The target is a haloacid dehalogenase-like hydrolase from Bacillota. The site is a largely acidic patch where a helical stretch lies beside a charged loop, and the binder is a nanobody of 124 residues.

Target sequence: MNVYDFDNTIYRGESGADLFFFYLKRDPKLLRKVPWGLKLLAQYKSGRMTLQQVLETYSDEVVGYWQTIGDFDGDVVRFWDKNEHKIKPFYLSRRRDDDVILSACPDIVLEEICQRLNIRQYIGTETDRETRRLVRFCYRENKAAAFRERFPGAVVENFYTDSFNDSAMIELAQNAYLVKGEKCRKIK

Starting nanobody: QVQLQESGGGLVQAGGSLRLSCAASGRSISNYIMGWFRQAPGKEREFVAAITWRGISTYDADSVKGRFAISRDNAKNTVYLQMNSLKPEDTAVYYCAARRLSSISSRAEQYDYWGQGTQVTVSS

Co-folded model of the target and the binder:
């Protein structure tokens, strides 16, 4: 099977950023979160916080906001109505029925775009559907762990990603490719 | 709280087909990963199949792949297991289960809500 990262690999840009701007247009008070976000980023770049600590802190704030939304599932549909066009021709031209999307994007957001693209196999950041909490981040080493649990013994023919941060998945795959725009280069 | 009740079990001859239903009440199953497990006498509970909350992704145990199909109808608050080409080794009590986490799992301990089970007996 082939495995694809999502953001900057098959999707043009960052879905998390696009989702933030989607809600910002609907709720301008979210602009008050920008200084907080910049402080969080500064703490990460200065070494005061690990990436895991940043993700957990960000996740708590995101979950708090999502819990205030009455029709979150409907918002996800509207979000993809506006952003589906950002799926790259790069992916559409090479799609197979046994492809797996492996993404930090929350499952509850990722599922809608996967349905639209007829992608039946995907793994995103795990969510508690009763509380909307993010409970297991699908990022870096956690991507490989989640993949092995879901597809034990599966052979990864090709892995496509936009960064070397996915080293565990790169090691797992027979071949790996670095994607930039519509082009990819073999890195394993 | 979600309550699950299986139905559609019974006696069937080898090579036959059976369709199990799992009716849910209390809450909509649209928020849950749904799964089927089975337990034969003297054996541990075994994973059969699971399906995501919107039904676009499924995972089947190797022992039933190509013969069984899990499906769901969220409007009817019901999950199904279509069982074809039945074998005597498929004889078991079949359980419906719901998982509140968004990822598919084959591990029984990762499911939060369980039905009472329905007996399936496959005669030779």
């Amino acid at each position: 099977m082939n495995v694809y990262d999502f953001d900057n690999t098959i999707y043009r840009g960052e879905s998390g950023a696009d989702l933030f701007f989607f809600y910002l247009k609907r709720d301008p008070k979210l602009l008050r979160k920008v200084p907080w976000g910049l402080k969080l980023l500064a703490q990460y770049k200065s070494g005061r916080m690990t990436l895991q600590q940043v993700l957990e802190t960000y996740s708590d704030e995101v979950v708090g906001y999502w819990q205030t939304i009455g029709d979150f599932d409907g918002d996800v549909v509207r979000f993809w109505d506006k952003n589906e066009h950002k799926i790259k021709p790069f992916y559409l031209s090479r799609r197979r029925d046994d492809d797996v999307i492996l993404s930090a994007c929350p499952d509850i957001v990722l599922e809608e775009i996967c349905q639209r693209l007829n992608i039946r196999q995907y793994i995103g950041t795990e969510t508690d559907r009763e509380t909307r909490r993010l409970v297991r981040f699908c990022y870096r080493e956690n991507k490989a762990a989640a993949f092995r649990e879901r597809f034990p013994g599966a052979v990864v023919e090709n892995f496509y990603t936009d960064s070397f941060n996915d080293s565990a998945m790169i090691e797992l795959a027979q071949n790996a490719y670095l994607v930039k725009g519509e082009k990819c280069r073999k890195i394993k | 709280q979600v309550q699950l009740q299986e139905s559609g079990g019974g006696l069937v001859q080898a090579g036959g087909s059976l369709r199990l239903s799992c009716a849910a009440s209390g809450r909509s199953i649209s928020n849950y990963i749904m799964g089927w497990f089975r337990q034969a006498p003297g054996k541990e509970r075994e994973f059969v199949a699971a399906i995501t909350w919107r039904g676009i992704s499924t995972y089947d145990a190797d022992s039933v792949k190509g013969r069984f199909a899990i499906s769901r109808d969220n409007a009817k608050n019901t999950v199904y297991l279509q069982m074809n080409s039945l074998k005597p080794e498929d004889t078991a009590v079949y359980y419906c289960a719901a998982r509140r986490l968004s990822s598919i799992s084959s591990r029984a301990e990762q499911y939060d809500y369980w039905g009472q089970g329905t007996q399936v007996t496959v005669s030779s």

Numbering runs sequentially along each chain, without an antibody scheme. At the start, the nanobody's CDR2 faces the target's helical residues around E111 and Q115. CDR3 runs along the target loop from E126 to E130, and CDR1 meets the far end of that loop.

Every structure and binding effect here comes from computation, and none is a laboratory measurement. Each mutant carries one replacement in the nanobody and is compared with the incumbent, the best design up to that point.

## Mutant 1: I56T

Q: Is I56T, in CDR2, a predicted improvement over the incumbent?

A: No, it's on par. The isoleucine packs against the target's E111 and Q115. Threonine keeps the contact with Q115 and uses its hydroxyl to hydrogen-bond to E111. Elsewhere, the binder's N31 loses its hydrogen bond to the target's R129. Trading some greasy contact for a polar one seems to be an even exchange, and the starting design stays.

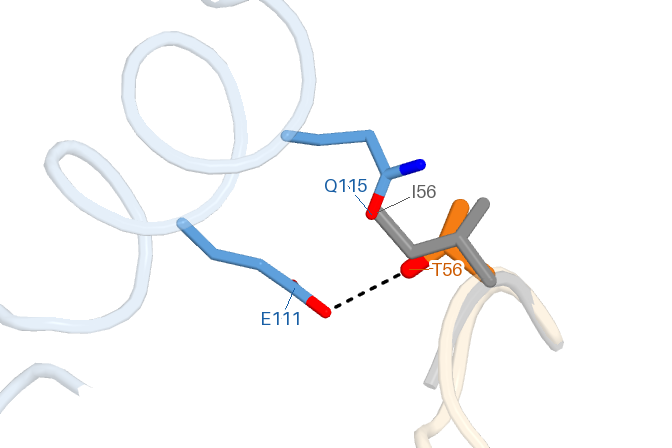
I56T beside the target's E111 and Q115, with the old binder laid onto the new pose, the old side chain gray, the new one orange and target residues blue. Only one of the repeated predictions is pictured each time, with dashes for its possible hydrogen bonds; a bond that most other predictions lack is treated as absent in the text.

## Mutant 2: S103V

Q: What is your best estimate of how S103V, in CDR3, affects binding?

A: It weakens binding greatly, by this estimate. The serine rests against the target's E126 and hydrogen-bonds to it. The valine mutant has no reliable pose, so its contacts are unknown. Valine cannot donate a side-chain hydrogen bond, and it probably crowds the carboxylate with a branched, nonpolar group.

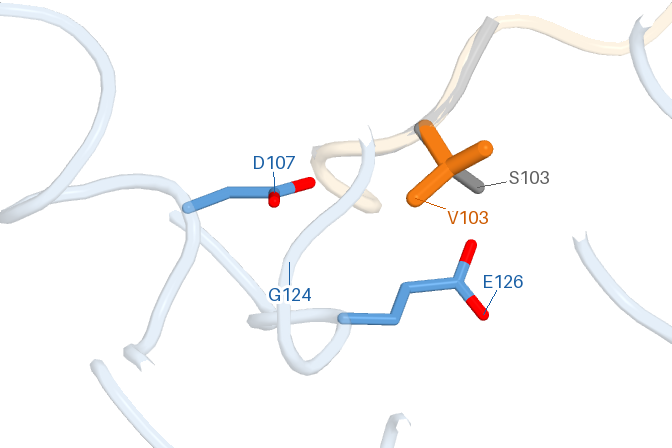
S103V with the target's D107, G124 and E126.

## Mutant 3: S103A

Q: Does S103A weaken predicted binding?

A: Yes, it does, though less than valine. Alanine is serine without the hydroxyl: it still touches the target's E126, but the hydrogen bond is gone. That suggests the bond matters in itself, and that valine pays a further price for its bulk.

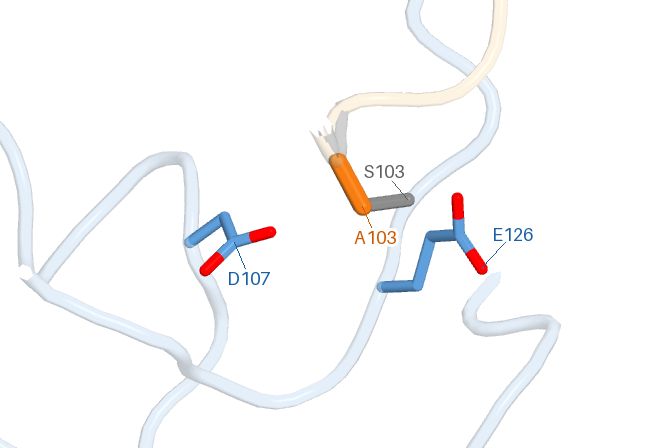
S103A with the target's D107 and E126.

## Mutant 4: R100M

Q: Is R100M, in CDR3, expected to improve on the incumbent?

A: No, it's a large step backward. The arginine forms salt bridges with the target's D128 and E130 and lies against E130, while its backbone hydrogen-bonds to the backbone of the target's R129. Methionine is also long and flexible, but it carries no charge, and the mutant cannot be placed on the target with confidence. The likely reason is that this acidic loop needs a positive partner.

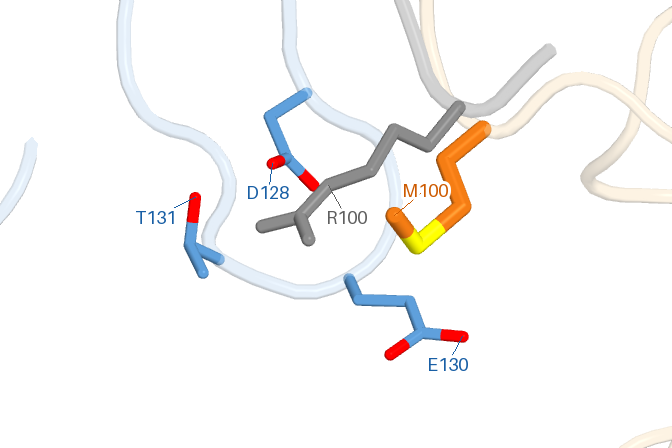
R100M with the target's D128, E130 and T131.

## Mutant 5: L101Y

Q: Would you estimate that L101Y, in CDR3, strengthens, weakens or preserves binding?

A: It preserves binding, by this estimate. Leucine packs against the target's E126, D128 and V135, and tyrosine covers the same residues without adding a hydrogen bond. The spot seems to have room for a ring but offers no reward for it. The incumbent keeps its leucine.

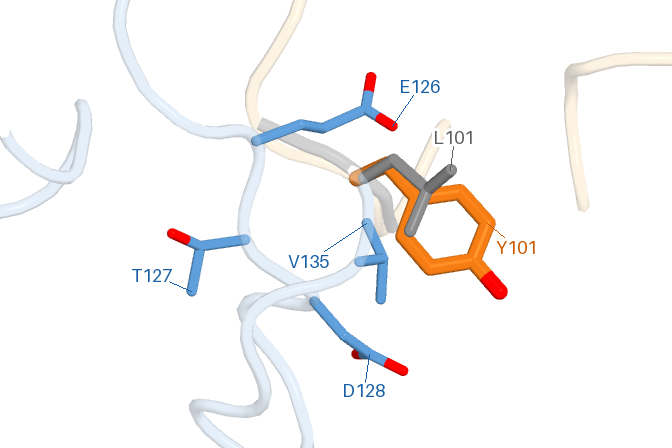
L101Y with the target's E126, T127, D128 and V135.

## Mutant 6: S103G

Q: Is S103G predicted to weaken binding?

A: No, predicted binding looks unaffected. Glycine has no hydroxyl, but its backbone now hydrogen-bonds to the target's E126. Further away, the binder's T52 gains a hydrogen bond to the target's E111, and the binder's R107 forms a salt bridge with the target's E149.

Serine and glycine each bond to E126, whereas alanine only touches it and valine lacks a side-chain donor. Keeping that bond may be what counts, although the distant gains could also be compensating. The incumbent is unchanged.

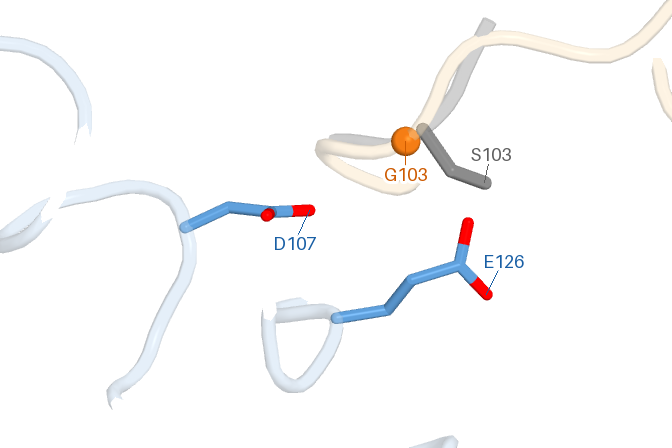
S103G with the target's D107 and E126.

## Mutant 7: W53Y

Q: Does the model rate W53Y, in CDR2, above the incumbent?

A: No, the two are about level. Tryptophan spreads across the target's D107, I108, E111 and R129 and hydrogen-bonds to E111. Tyrosine gives up D107 and I108, but it packs against E111 and R129 and hydrogen-bonds to each. The binder's R100 also settles against the target's D128. The gains appear to offset the lost packing, and tryptophan stays.

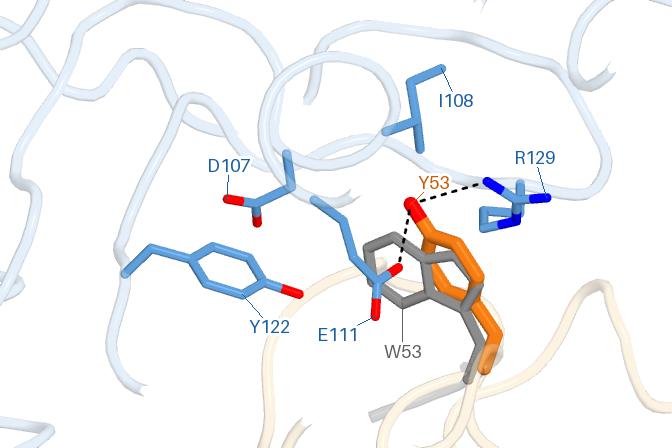
W53Y with the target's D107, I108, E111, Y122 and R129.

## Mutant 8: S102Q

Q: What is the estimated effect of S102Q, in CDR3, on binding?

A: Binding is far weaker, by this estimate. The serine is closely surrounded by the target's D107, T127 and R129. It hydrogen-bonds to D107 and to the backbone of T127, and its own backbone pairs with that of T127 as well. Glutamine yields no trustworthy pose. It can make hydrogen bonds too, but its amide probably reaches too far for such a snug spot.

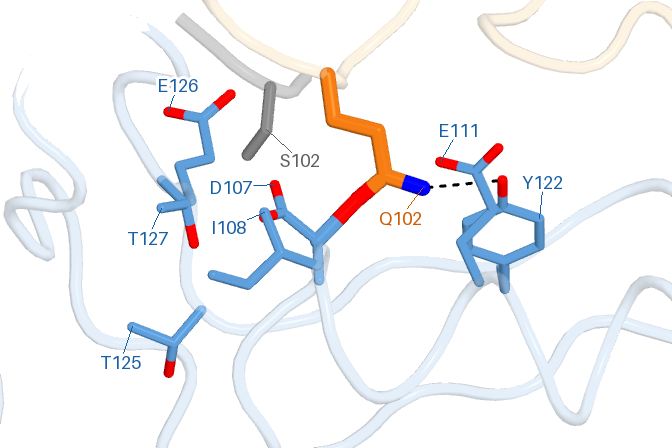
S102Q with the target's D107, I108, E111, Y122, T125, E126 and T127.

## Mutant 9: R100Y

Q: Does R100Y weaken binding in the model?

A: Yes, and by a lot. As with methionine, there is no dependable pose to inspect. Tyrosine offers a ring and a hydroxyl, but it cannot reproduce the arginine's salt bridges to the target's D128 and E130. When two such different neutral side chains both fare badly, the missing charge is the simplest explanation.

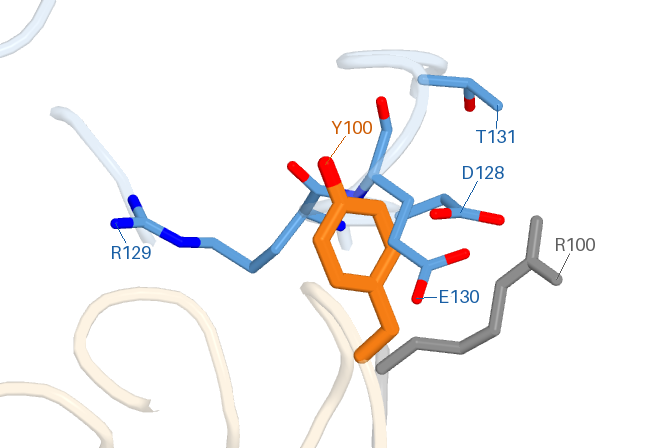
R100Y with the target's D128, R129, E130 and T131, the mutant laid onto the earlier design's pose.

## Mutant 10: S102R

Q: Is S102R a predicted improvement over the incumbent?

A: No, it's a large step backward. A positive charge might look attractive beside the target's D107, yet the prediction finds no convincing way to seat this mutant. Arginine is far longer than serine and probably cannot fit while preserving the close bonds to the target's D107 and T127. The target's own R129 may also repel it.

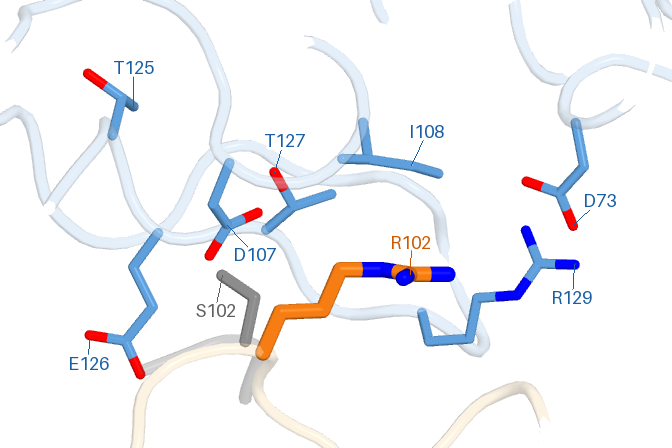
S102R with the target's D73, D107, I108, T125, E126, T127 and R129.

## Mutant 11: S102T

Q: By your best estimate, does S102T strengthen, weaken or preserve binding?

A: It strengthens binding, by this estimate. Threonine keeps everything serine does: the hydrogen bonds to the target's D107 and T127, the backbone pairing, and the packing against D107, T127 and R129. Elsewhere, the binder's R100 gains packing against the target's D128, and the binder's N31 loses its hydrogen bond to R129.

These contacts do not clearly explain the gain. The extra methyl group may fill a little space or steady the loop, while the side chain stays much shorter than glutamine or arginine. This mutant becomes the incumbent, and T102 is carried forward.

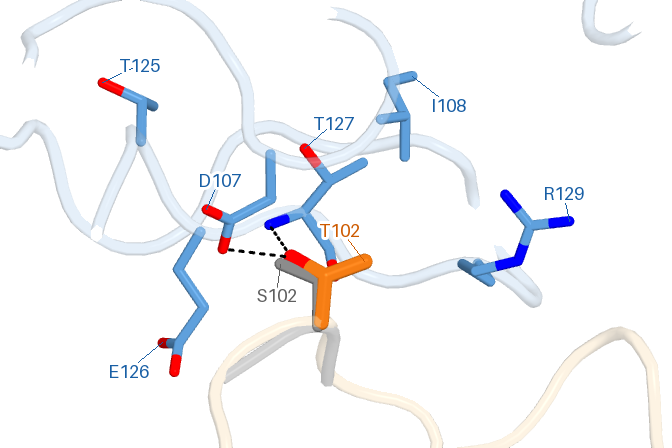
S102T with the target's D107, I108, T125, E126, T127 and R129.

## Mutant 12: I56S

Q: Does I56S weaken the new incumbent's predicted binding?

A: No, it looks unaffected in the prediction. Serine still touches the target's E111 and Q115, as isoleucine does, and adds a hydrogen bond to E111. This echoes threonine at the same position, where a new bond also brings no net gain, perhaps because water serves the glutamate about as well. Isoleucine stays.

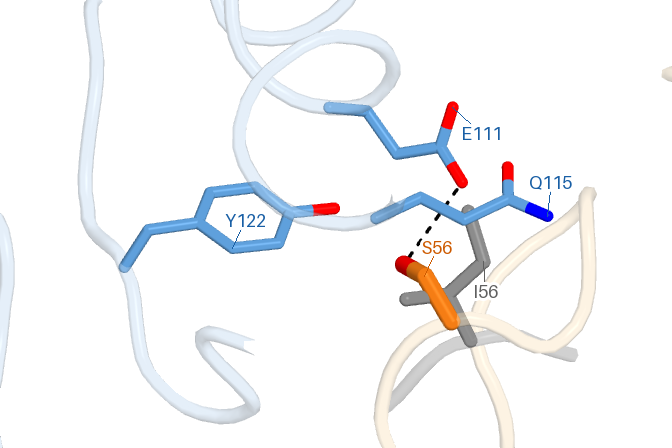
I56S with the target's E111, Q115 and Y122.

## Mutant 13: I104V

Q: Is I104V, in CDR3, expected to do better than the incumbent?

A: No, it's on par. Isoleucine leans on the target's R150, and valine, one carbon shorter, only grazes it. Since loosening this contact has no evident cost, it probably contributes little. The replacement is not kept.

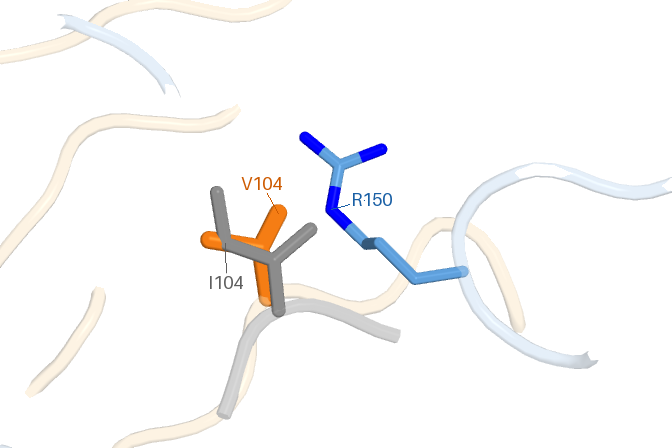
I104V with the target's R150.

## Mutant 14: W53Y with T102

Q: How would you estimate W53Y affects binding now that the binder has T102?

A: It weakens binding, by this estimate. In this incumbent, tryptophan packs against the target's D107, E111 and R129 without a hydrogen bond. Tyrosine loses D107, keeps its packing against E111 and R129, and hydrogen-bonds to each. The binder's N31 also regains its bond to R129.

The contacts do not account for the decline. Positions 53 and 102 of the binder both touch the target's D107 and R129 in the incumbent, so they may influence each other. A replacement that is neutral in one design need not be neutral in another, and this one is dropped.

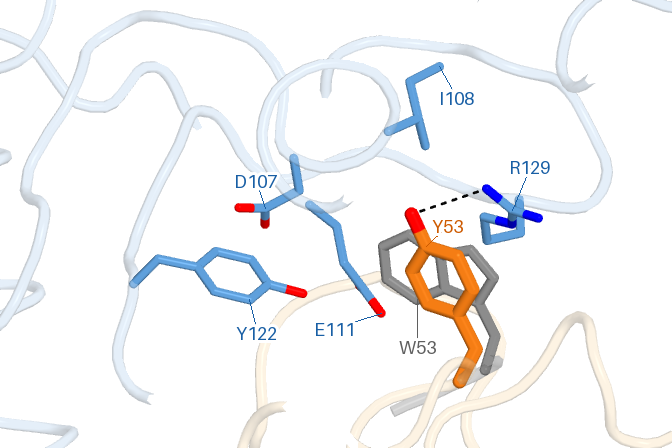
W53Y with the target's D107, I108, E111, Y122 and R129.

## Mutant 15: W53N

Q: Is W53N predicted to weaken binding?

A: No, it is predicted to strengthen it. Asparagine gives up tryptophan's packing against the target's D107 and E111, keeps the contact with R129, and hydrogen-bonds to E111 and R129. The binder's N31 gains a backbone hydrogen bond to R129, while its I56 stops packing against E111.

An amide can both donate and accept hydrogen bonds, which suits a place between a glutamate and an arginine. But tyrosine bonds to the same partners and fares worse, so bonding alone is not the explanation. Asparagine may make those bonds without having to fit a ring among charged side chains. This mutant becomes the incumbent.

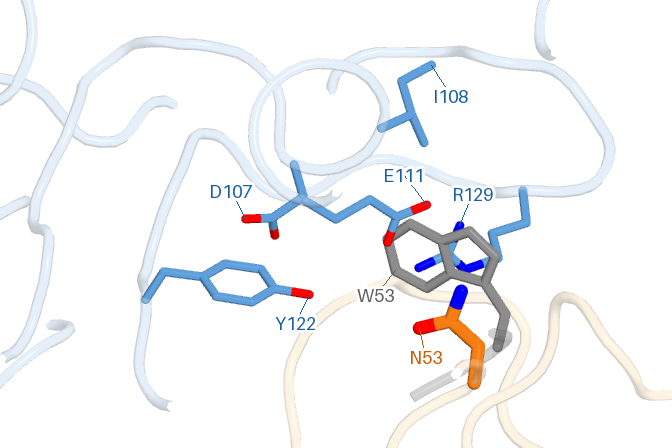
W53N with the target's D107, I108, E111, Y122 and R129.

## What this target wants

The best design overall carries S102T and W53N. It is predicted to bind far better than the starting nanobody, and its interface is modelled with confidence.

Final nanobody: QVQLQESGGGLVQAGGSLRLSCAASGRSISNYIMGWFRQAPGKEREFVAAITNRGISTYDADSVKGRFAISRDNAKNTVYLQMNSLKPEDTAVYYCAARRLTSISSRAEQYDYWGQGTQVTVSS

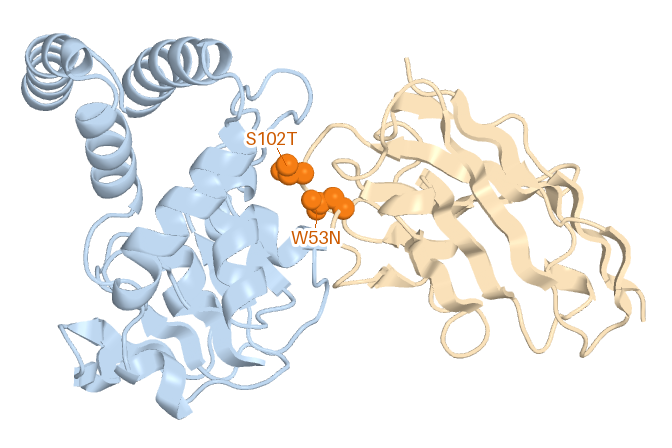
The whole final complex, with the target pale blue, the binder pale orange and the side chains that differ from the start as orange spheres.

The predictions favor a binder whose CDR3 closely matches the target's acidic loop. Position 100 wants its arginine, paired with the target's D128 and E130. Position 102 wants a short side chain with a hydroxyl for the target's D107 and T127, with threonine ahead of serine. Position 103 wants a small residue that can hydrogen-bond to the target's E126, as serine and glycine do. In CDR2, with T102 present, position 53 does best with a compact amide bridging the target's E111 and R129.

Other binder residues support the modelled interface but are untested: R27, Y32 and Y113 engage the target's E130, R99 pairs with E126, and R54 pairs with E111 and E112. Binder positions 56, 101 and 104 tolerate the replacements tried without gaining from them.

The predictions argue against neutral replacements at 100, long side chains at 102, nonpolar side chains at 103, and tyrosine at 53 alongside T102. On this charged surface they favor polar groups of the right length over added bulk.